Biochemist: What surface of the target does this binder cover?

Structural biologist: A hydrophobic patch of strands and neighbouring loops, rimmed by charged residues, on a PAS domain-containing protein from Limimaricola. All the structures and binding changes we discuss are computed predictions, with no measurement behind them.

Biochemist: Here is the target: MTMRNEQSRTASDAASRIAQFETYWRGLVRHGRPPARGRIEPGRIGDALPGAFVIDRVAPGQARLRIAGQSLCDLAGGEARGLPLSRLFTARAQARLADLLEHGFGAKVPLQARLQVQGRAAGWLLLLPLRPEPGAAPQMIGALLHDLLPGRARRFGFAGPVRIGAPTAPAHAPTPRLRLVVDNDPPQPVA

And the starting minibinder, 63 residues long: MESEEERREDLREYRAYRRLLRELRRLRRNGGRLTPEERRRLNEANYKAFVLLTRYPDFNDDD

Folding the sequences together gives this model.
Amino acid sequence: MTMRNEQSRTASDAASRIAQFETYWRGLVRHGRPPARGRIEPGRIGDALPGAFVIDRVAPGQARLRIAGQSLCDLAGGEARGLPLSRLFTARAQARLADLLEHGFGAKVPLQARLQVQGRAAGWLLLLPLRPEPGAAPQMIGALLHDLLPGRARRFGFAGPVRIGAPTAPAHAPTPRLRLVVDNDPPQPVA
Amino acid sequence: MESEEERREDLREYRAYRRLLRELRRLRRNGGRLTPEERRRLNEANYKAFVLLTRYPDFNDDD
């Protein structure tokens, strides 16, 4: 009987971990607004946690690692806290990473991207918005999951289009659309 | 009161985990490979520091 080995070796295992992390985050969203960082319980992130991180926006298109799981530290060759997220990406990937980061910091929806190393699909990036603390830089929580061997520093590129996760509330009822639209998007405050 | 006492205890714990992380990373940089036990301790210390830093974003790395 060898069936156990086949189920643990697929890229779907990483995709499943990403999906479970996103599902946890989505369960904390209220009225289309992301959760505060303090609502996140790292123990609930599950098997994505070694690749999990928190980033601050430090400039347009630029983000710094505030908290980094050990898999990110291994990729960085040491402590990853304080490093730009871009350190983990190739020079060719920098413009798309900058665009992704700016969209993620402005969006209320999750973002996913497939990653590659040397042309081969090699991992996933997940970015999940957090509600900003008053007076603080915007933040996201996310994960970078990969199957690369430990101790091999690599820089990632993107392997396809960025996917924007649905912002839709988990409510299943498909109707009356007018009330759902009003209830789901409260008016934007005017400065 | 209790939350201030808990915060001080958590800060001491955080700093202990950060010190352990620095030591284990130094062993790697000095050309050593971590044993499986040292790797497990590295992973656990990183996890515990992650949890504490999520709760207390203003914790720092001072020894």

How do they meet?

Structural biologist: The binder's second helix sets Phe50 among the target's Pro42, Leu49, Ala52, Phe53, Ile67, Ala68 and Gly69. Binder arginines pair with the target's Asp74 and Glu79, and the tail runs past its Arg66 and Arg81.

Biochemist: Take that as the working design. With threonine in place of Arg25 and histidine in place of Arg39, is it predicted to bind more tightly?

Structural biologist: No, far less tightly, with no reliable pose. Arg25 normally hydrogen-bonds to the target's Gln70 and pairs with Glu79, while Arg39 pairs with Asp74. Shorter, largely uncharged replacements probably cannot maintain those salt bridges.

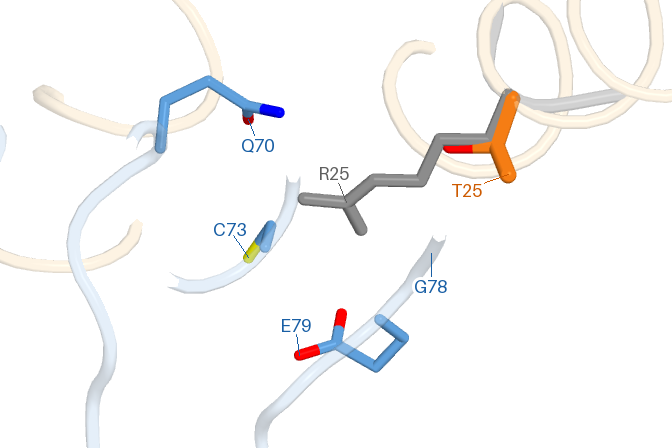
Threonine in place of Arg25, overlaid on the earlier pose near target Gln70, Cys73 and Glu79, with the old side chain gray, the new orange and target residues blue. The close-ups each come from a single predicted structure, whose polar contacts are dashed; the text goes by what most predictions agree on, which may be fewer bonds.

Biochemist: Would isoleucine in place of Leu42 and glycine in place of Tyr47 make binding weaker or stronger?

Structural biologist: Much weaker, most likely; the model finds no convincing arrangement. Leu42 rests on the target's Gln70, and Tyr47 on its Leu49. Glycine removes a ring and tends to loosen helices, though either mutation could be responsible.

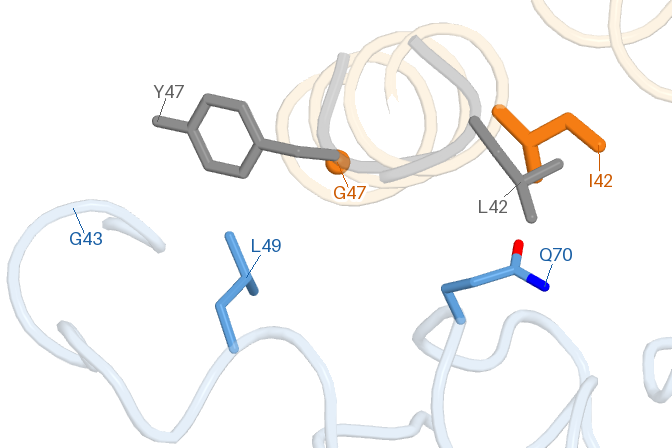
Isoleucine in place of Leu42 and glycine in place of Tyr47, near target Gly43, Leu49 and Gln70.

Biochemist: Do tyrosine in place of Phe50 and tryptophan in place of Leu53 undermine the working design?

Structural biologist: Yes, severely in the prediction, leaving the pose uncertain. Tyrosine would bring a hydroxyl into Phe50's greasy pocket, and tryptophan adds considerable bulk where Leu53 meets the target's Ile67 and Arg81.

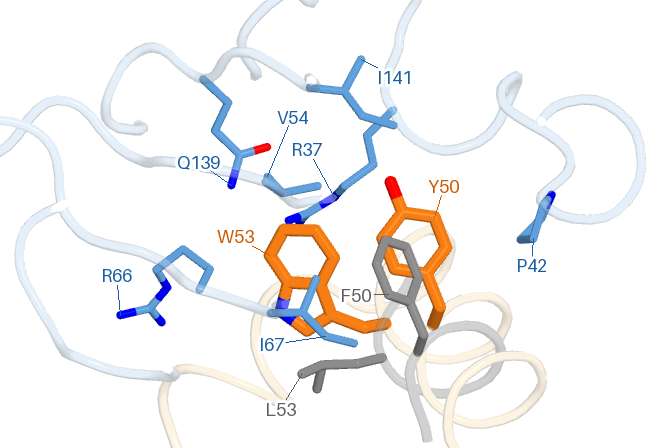
Tyrosine in place of Phe50 and tryptophan in place of Leu53, near target Arg37, Pro42, Val54 and Ile67.

Biochemist: Does tyrosine in place of Phe50 give a tighter complex with isoleucine in place of Leu53?

Structural biologist: No, a far looser one is predicted, again without a dependable pose. Isoleucine is the same size as leucine, so extra bulk at 53 cannot explain both results. Suspicion shifts to the tyrosine.

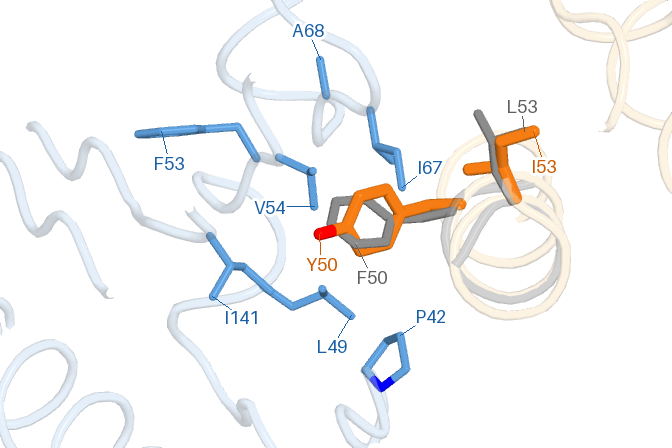
Tyrosine in place of Phe50 and isoleucine in place of Leu53, overlaid on the earlier pose near target Pro42, Leu49 and Ile67.

Biochemist: And threonine in place of Leu42 with tyrosine in place of Phe50: weaker or stronger?

Structural biologist: Much weaker, most likely, and no pose can be trusted. Threonine offers less surface to the target's Gln70, but the recurring feature is a hydroxyl that the pocket may be unable to satisfy.

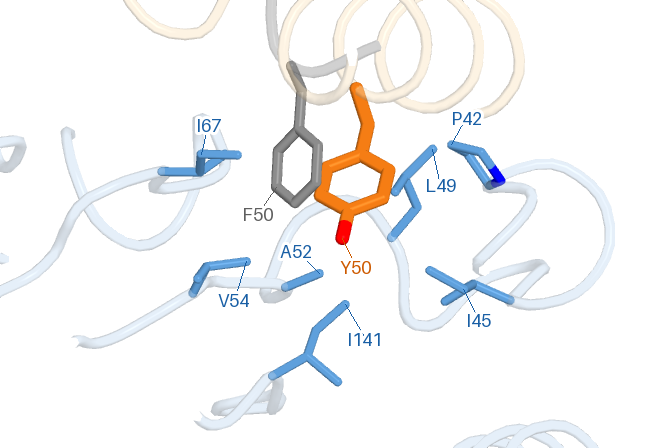
Tyrosine in place of Phe50, among target Pro42, Leu49, Ala52 and Ile67.

Biochemist: Do methionine in place of Arg28 and phenylalanine in place of Leu53 undermine what already works?

Structural biologist: No, they are predicted to build on it. Phe53 keeps the contact with the target's Ile67 and trades Arg81 for Arg37, Val54 and Arg66. Its backbone hydrogen-bonds to that Arg37, as do the backbones of the binder's Tyr56 and Pro57. Met28 gives up the salt bridge to the target's Asp74 and makes no lasting contact, and bridges to Glu79 and Arg81 from the binder's Arg18 and Asp61 also go. The ring's broader packing plausibly outweighs these losses, though neither mutation appears alone. Both enter the working design.

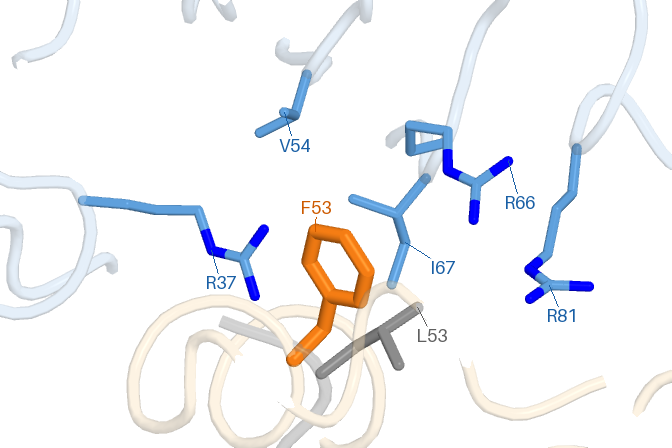
Phenylalanine in place of Leu53, beside target Arg37, Val54, Arg66, Ile67 and Arg81.

Biochemist: From there, do tryptophan in place of Phe50 and serine in place of Asn60 tighten binding?

Structural biologist: No, the model has it loosening. Tryptophan reaches the target's Val54 and Ile141, but the binder's Asn46 and Arg39 lose their links to Ala68 and Asp74, as though the larger ring displaces the helix. Asn60, which in the working design hydrogen-bonds to the target's Arg37, Arg66 and Gln139, becomes a serine that only grazes Arg66.

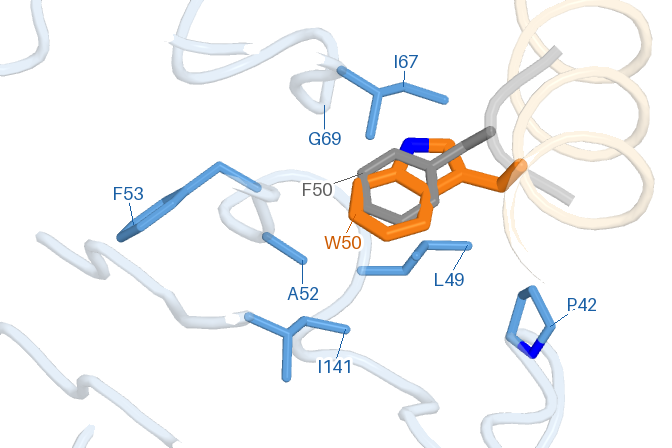
Tryptophan in place of Phe50, among target Pro42, Leu49, Phe53, Ile67 and Ile141.

Biochemist: Would phenylalanine in place of Leu42 with tyrosine in place of Phe50 be weaker or stronger?

Structural biologist: Far weaker, most likely, with no settled pose. The new ring may crowd the target's Gln70. Still, Tyr50 fares badly with every partner, which suggests the pocket dislikes its hydroxyl.

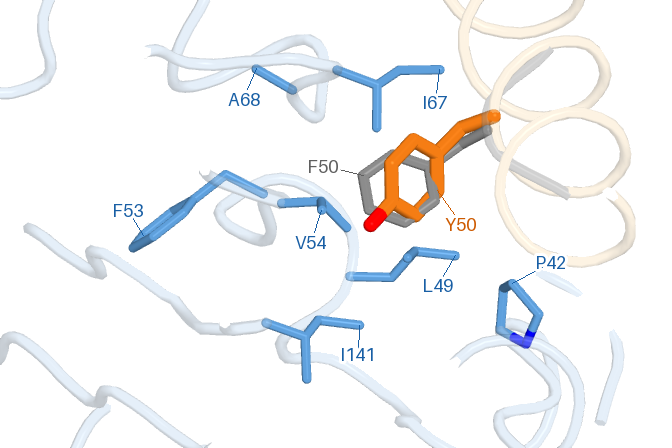
Tyrosine in place of Phe50, overlaid on the earlier pose near target Pro42, Leu49, Phe53 and Ile67.

Biochemist: Do phenylalanine in place of Arg25 and tyrosine in place of Asn60 undermine the interface?

Structural biologist: Yes, according to the prediction. Phe25 still lies against the target's Cys73, Gly78 and Glu79, but cannot form the salt bridge or the hydrogen bond to Gln70. Tyr60 hardly meets the target's Arg66. Rings seem poor substitutes for these polar links.

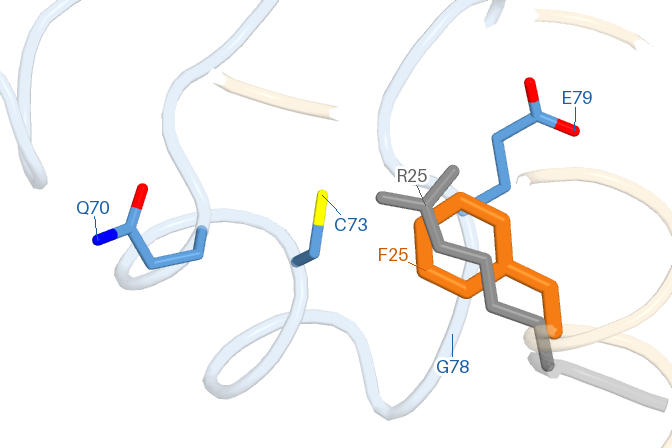
Phenylalanine in place of Arg25, beside target Gln70, Cys73, Gly78 and Glu79.

Biochemist: Is binding tighter with serine in place of Tyr47 and aspartate in place of Thr54?

Structural biologist: No, it is predicted to be far looser, without a credible pose. Serine removes the ring covering the target's Leu49. Thr54 sits against the target's Arg37, Ile40 and Pro42, where a charge may be costly to bury despite the nearby arginine.

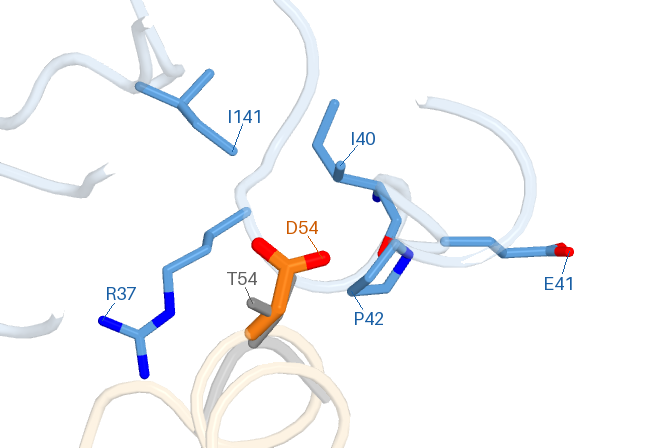
Aspartate in place of Thr54, overlaid on the earlier pose near target Arg37, Ile40 and Pro42.

Biochemist: What about lysine in place of Asn46 and serine in place of Asn60: weaker or stronger?

Structural biologist: Much weaker, most likely; the model cannot place the binder with confidence. Asn46 hydrogen-bonds to the target's backbone at Ala68 and Gln70, a close fit that a long lysine probably cannot copy. Asn60's network is at stake too.

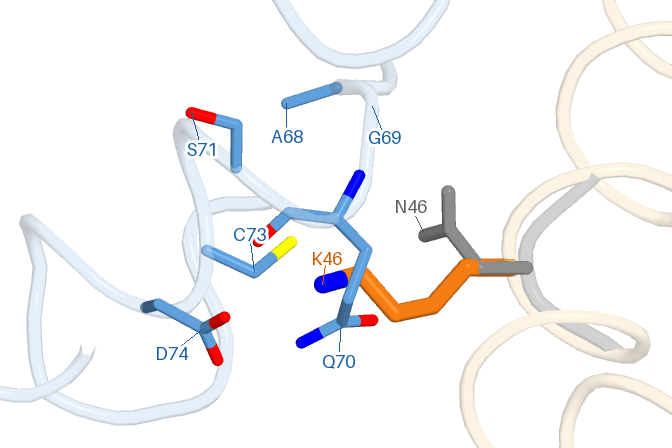
Lysine in place of Asn46, overlaid on the earlier pose near target Ala68, Gly69 and Gln70.

Biochemist: Do asparagine in place of Arg18 and glutamine in place of Arg39 undermine the working design?

Structural biologist: Yes, predicted binding falls. Asn18 replaces a like-charge encounter with the target's Arg81 by a hydrogen bond, which looks helpful. But Gln39 loses the bridge to Asp74, and the second helix sheds contacts with the target's Ile40, Gly69 and Gln70, which may cost more.

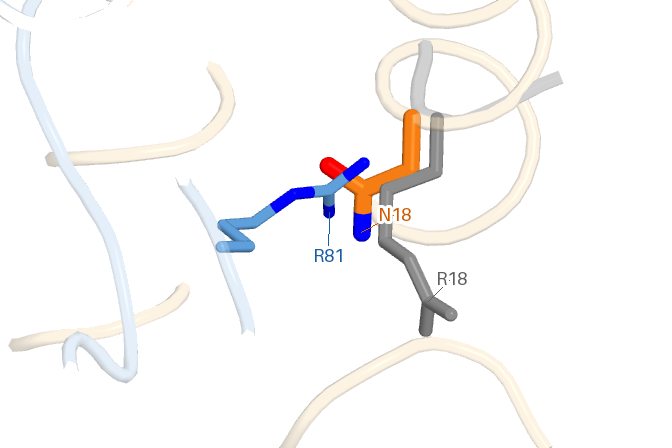
Asparagine in place of Arg18, beside target Arg81.

Biochemist: Do threonine in place of Asn46 and glutamate in place of Asn60 give a tighter hold?

Structural biologist: No, a far looser one in the model. Thr46 touches the target's Gly69 but makes neither backbone hydrogen bond. Glu60 scarcely reaches the target's Arg66, so opposite charge alone apparently cannot replace a well-placed amide.

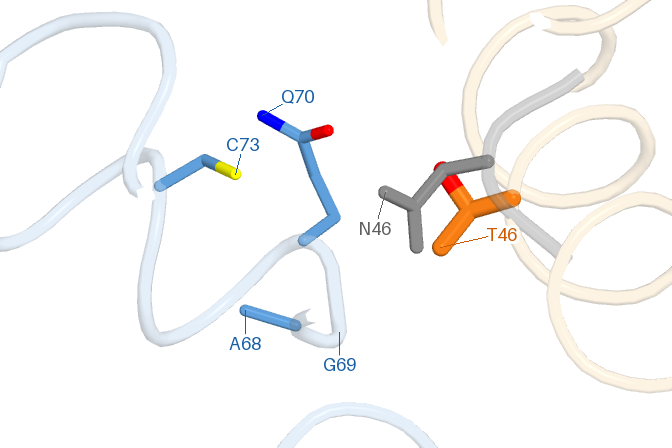
Threonine in place of Asn46, beside target Ala68, Gly69 and Gln70.

Biochemist: Would glutamate in place of Arg39 and histidine in place of Tyr47 weaken or strengthen binding?

Structural biologist: Weaken it greatly, most likely. His47 retains contact with the target's Leu49, whereas Glu39 loses the bridge to Asp74 and may repel it. The binder's Phe50 also slips off the target's Pro42.

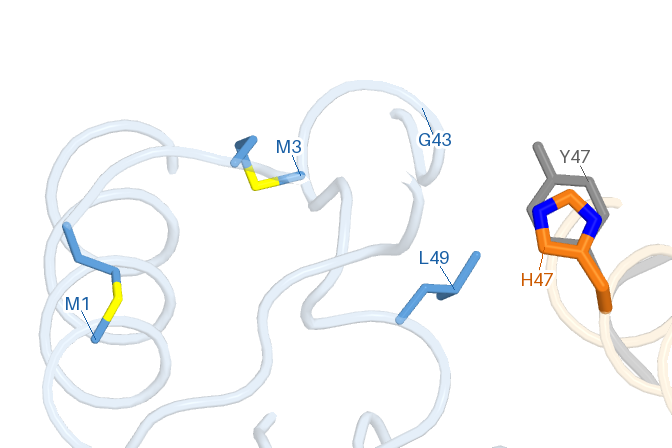
Histidine in place of Tyr47, near target Gly43 and Leu49.

Biochemist: Do glutamate in place of the binder's Phe53 and glutamine in place of Asn60 undermine anything?

Structural biologist: Overall no, the variant is predicted to keep pace. Glu53 leaves the target's Arg37 but still touches Ile67 and gains a salt bridge to Arg81. Gln60 hydrogen-bonds to the target's Arg66 and, through its backbone, to Arg81. These links seem to offset the lost packing, but the working design stays unchanged.

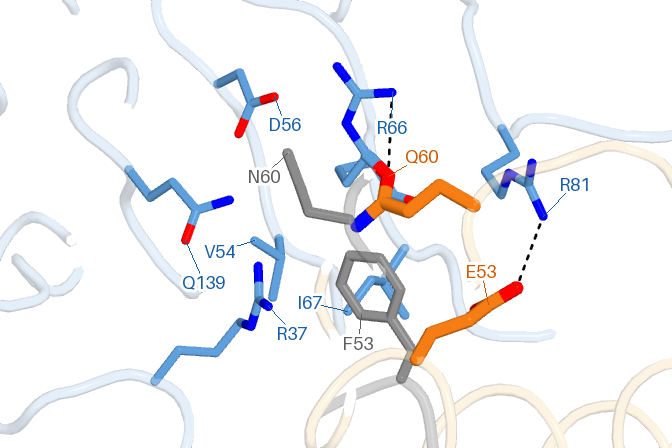
Glutamate in place of Phe53 and glutamine in place of Asn60, near target Arg37, Arg66, Ile67 and Arg81.

Biochemist: Is it tighter with proline in place of Arg39 and tyrosine in place of the binder's Phe53?

Structural biologist: No, predicted binding is far weaker. Tyr53 keeps the ring's contacts and adds hydrogen bonds to the target's Arg37 and Gln139. Proline is the likelier culprit, since it removes the bridge to Asp74 and may distort the helix.

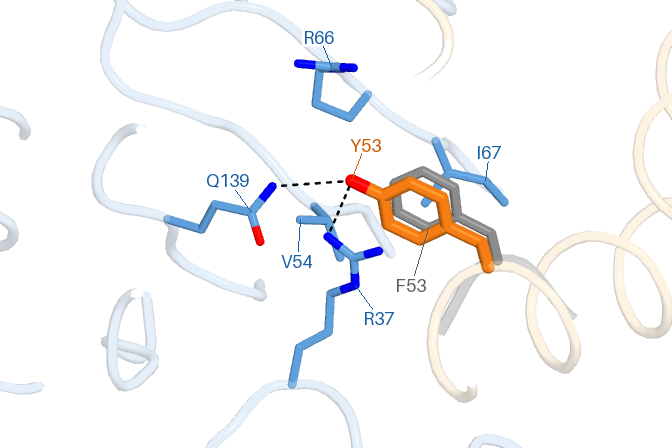
Tyrosine in place of Phe53, beside target Arg37, Val54, Arg66 and Gln139.

Biochemist: Would isoleucine in place of both Thr54 and Asp62 make it weaker or stronger?

Structural biologist: Stronger, most likely. Ile54 meets the same target residues, Arg37, Ile40 and Pro42, with a hydrocarbon surface that may suit them better. Ile62 preserves the backbone hydrogen bond to the target's Arg81, Asn60 adds another, and Arg18 regains its bridge to Glu79. The credit cannot be divided, and both mutations join the working design.

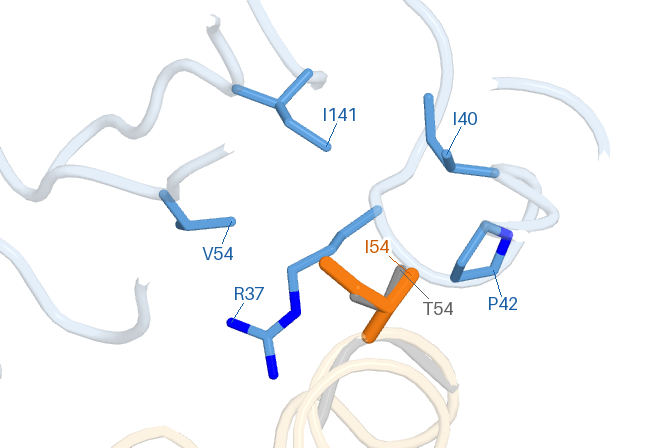
Isoleucine in place of Thr54, beside target Arg37, Ile40 and Pro42.

Biochemist: Do serine in place of Arg39 and glutamine in place of Ile54 undermine that design?

Structural biologist: Yes, severely in the prediction, with no reliable pose. Serine cannot form the bridge to the target's Asp74, and glutamine brings a longer, polar group to its Ile40 and Pro42. Either could do the damage.

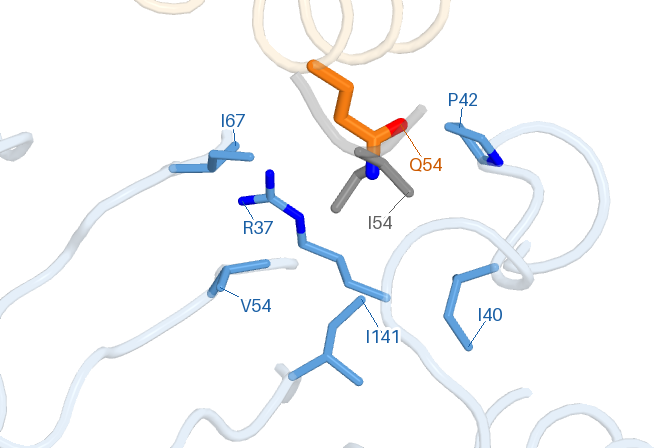
Glutamine in place of Ile54, near target Arg37, Ile40 and Pro42.

Biochemist: Which design comes out best?

Structural biologist: The one carrying Met28, Phe53, Ile54 and Ile62. It is predicted to bind far better than the start, with a confidently modelled interface: MESEEERREDLREYRAYRRLLRELRRLMRNGGRLTPEERRRLNEANYKAFVLFIRYPDFNDID

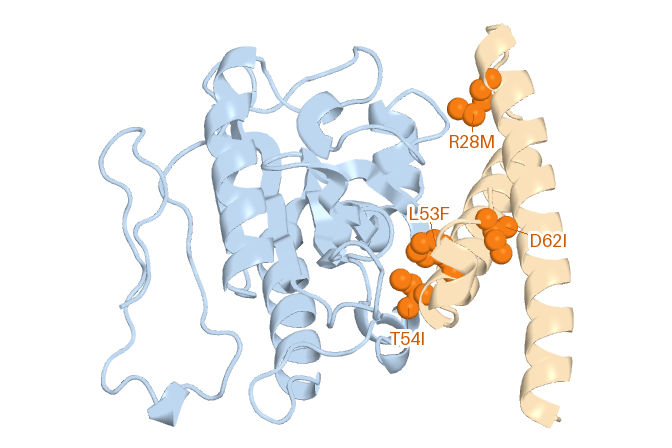
The whole final complex, with the target pale blue, the binder pale orange and side chains that differ from the start as orange spheres.

Biochemist: So what does this target want from a binder?

Structural biologist: The predictions favor a hydrophobic centre held by precise polar links, though every step pairs two mutations, so single positions remain inferences. At the centre, they favor phenylalanine at binder position 50, isoleucine at 54 against the target's Ile40 and Pro42, and phenylalanine at 53, although glutamate there does about as well alongside Gln60. Leu42 and Tyr47 are best retained at the flanks.

Around that, they favor Asn46 for the target's backbone, an amide at 60, and arginines at 25 and 39 facing the target's Glu79 and Asp74; the arginine at 28 appears dispensable. They disfavor a hydroxyl or larger ring at 50, aspartate or glutamine at 54, and giving up the salt bridge from 39.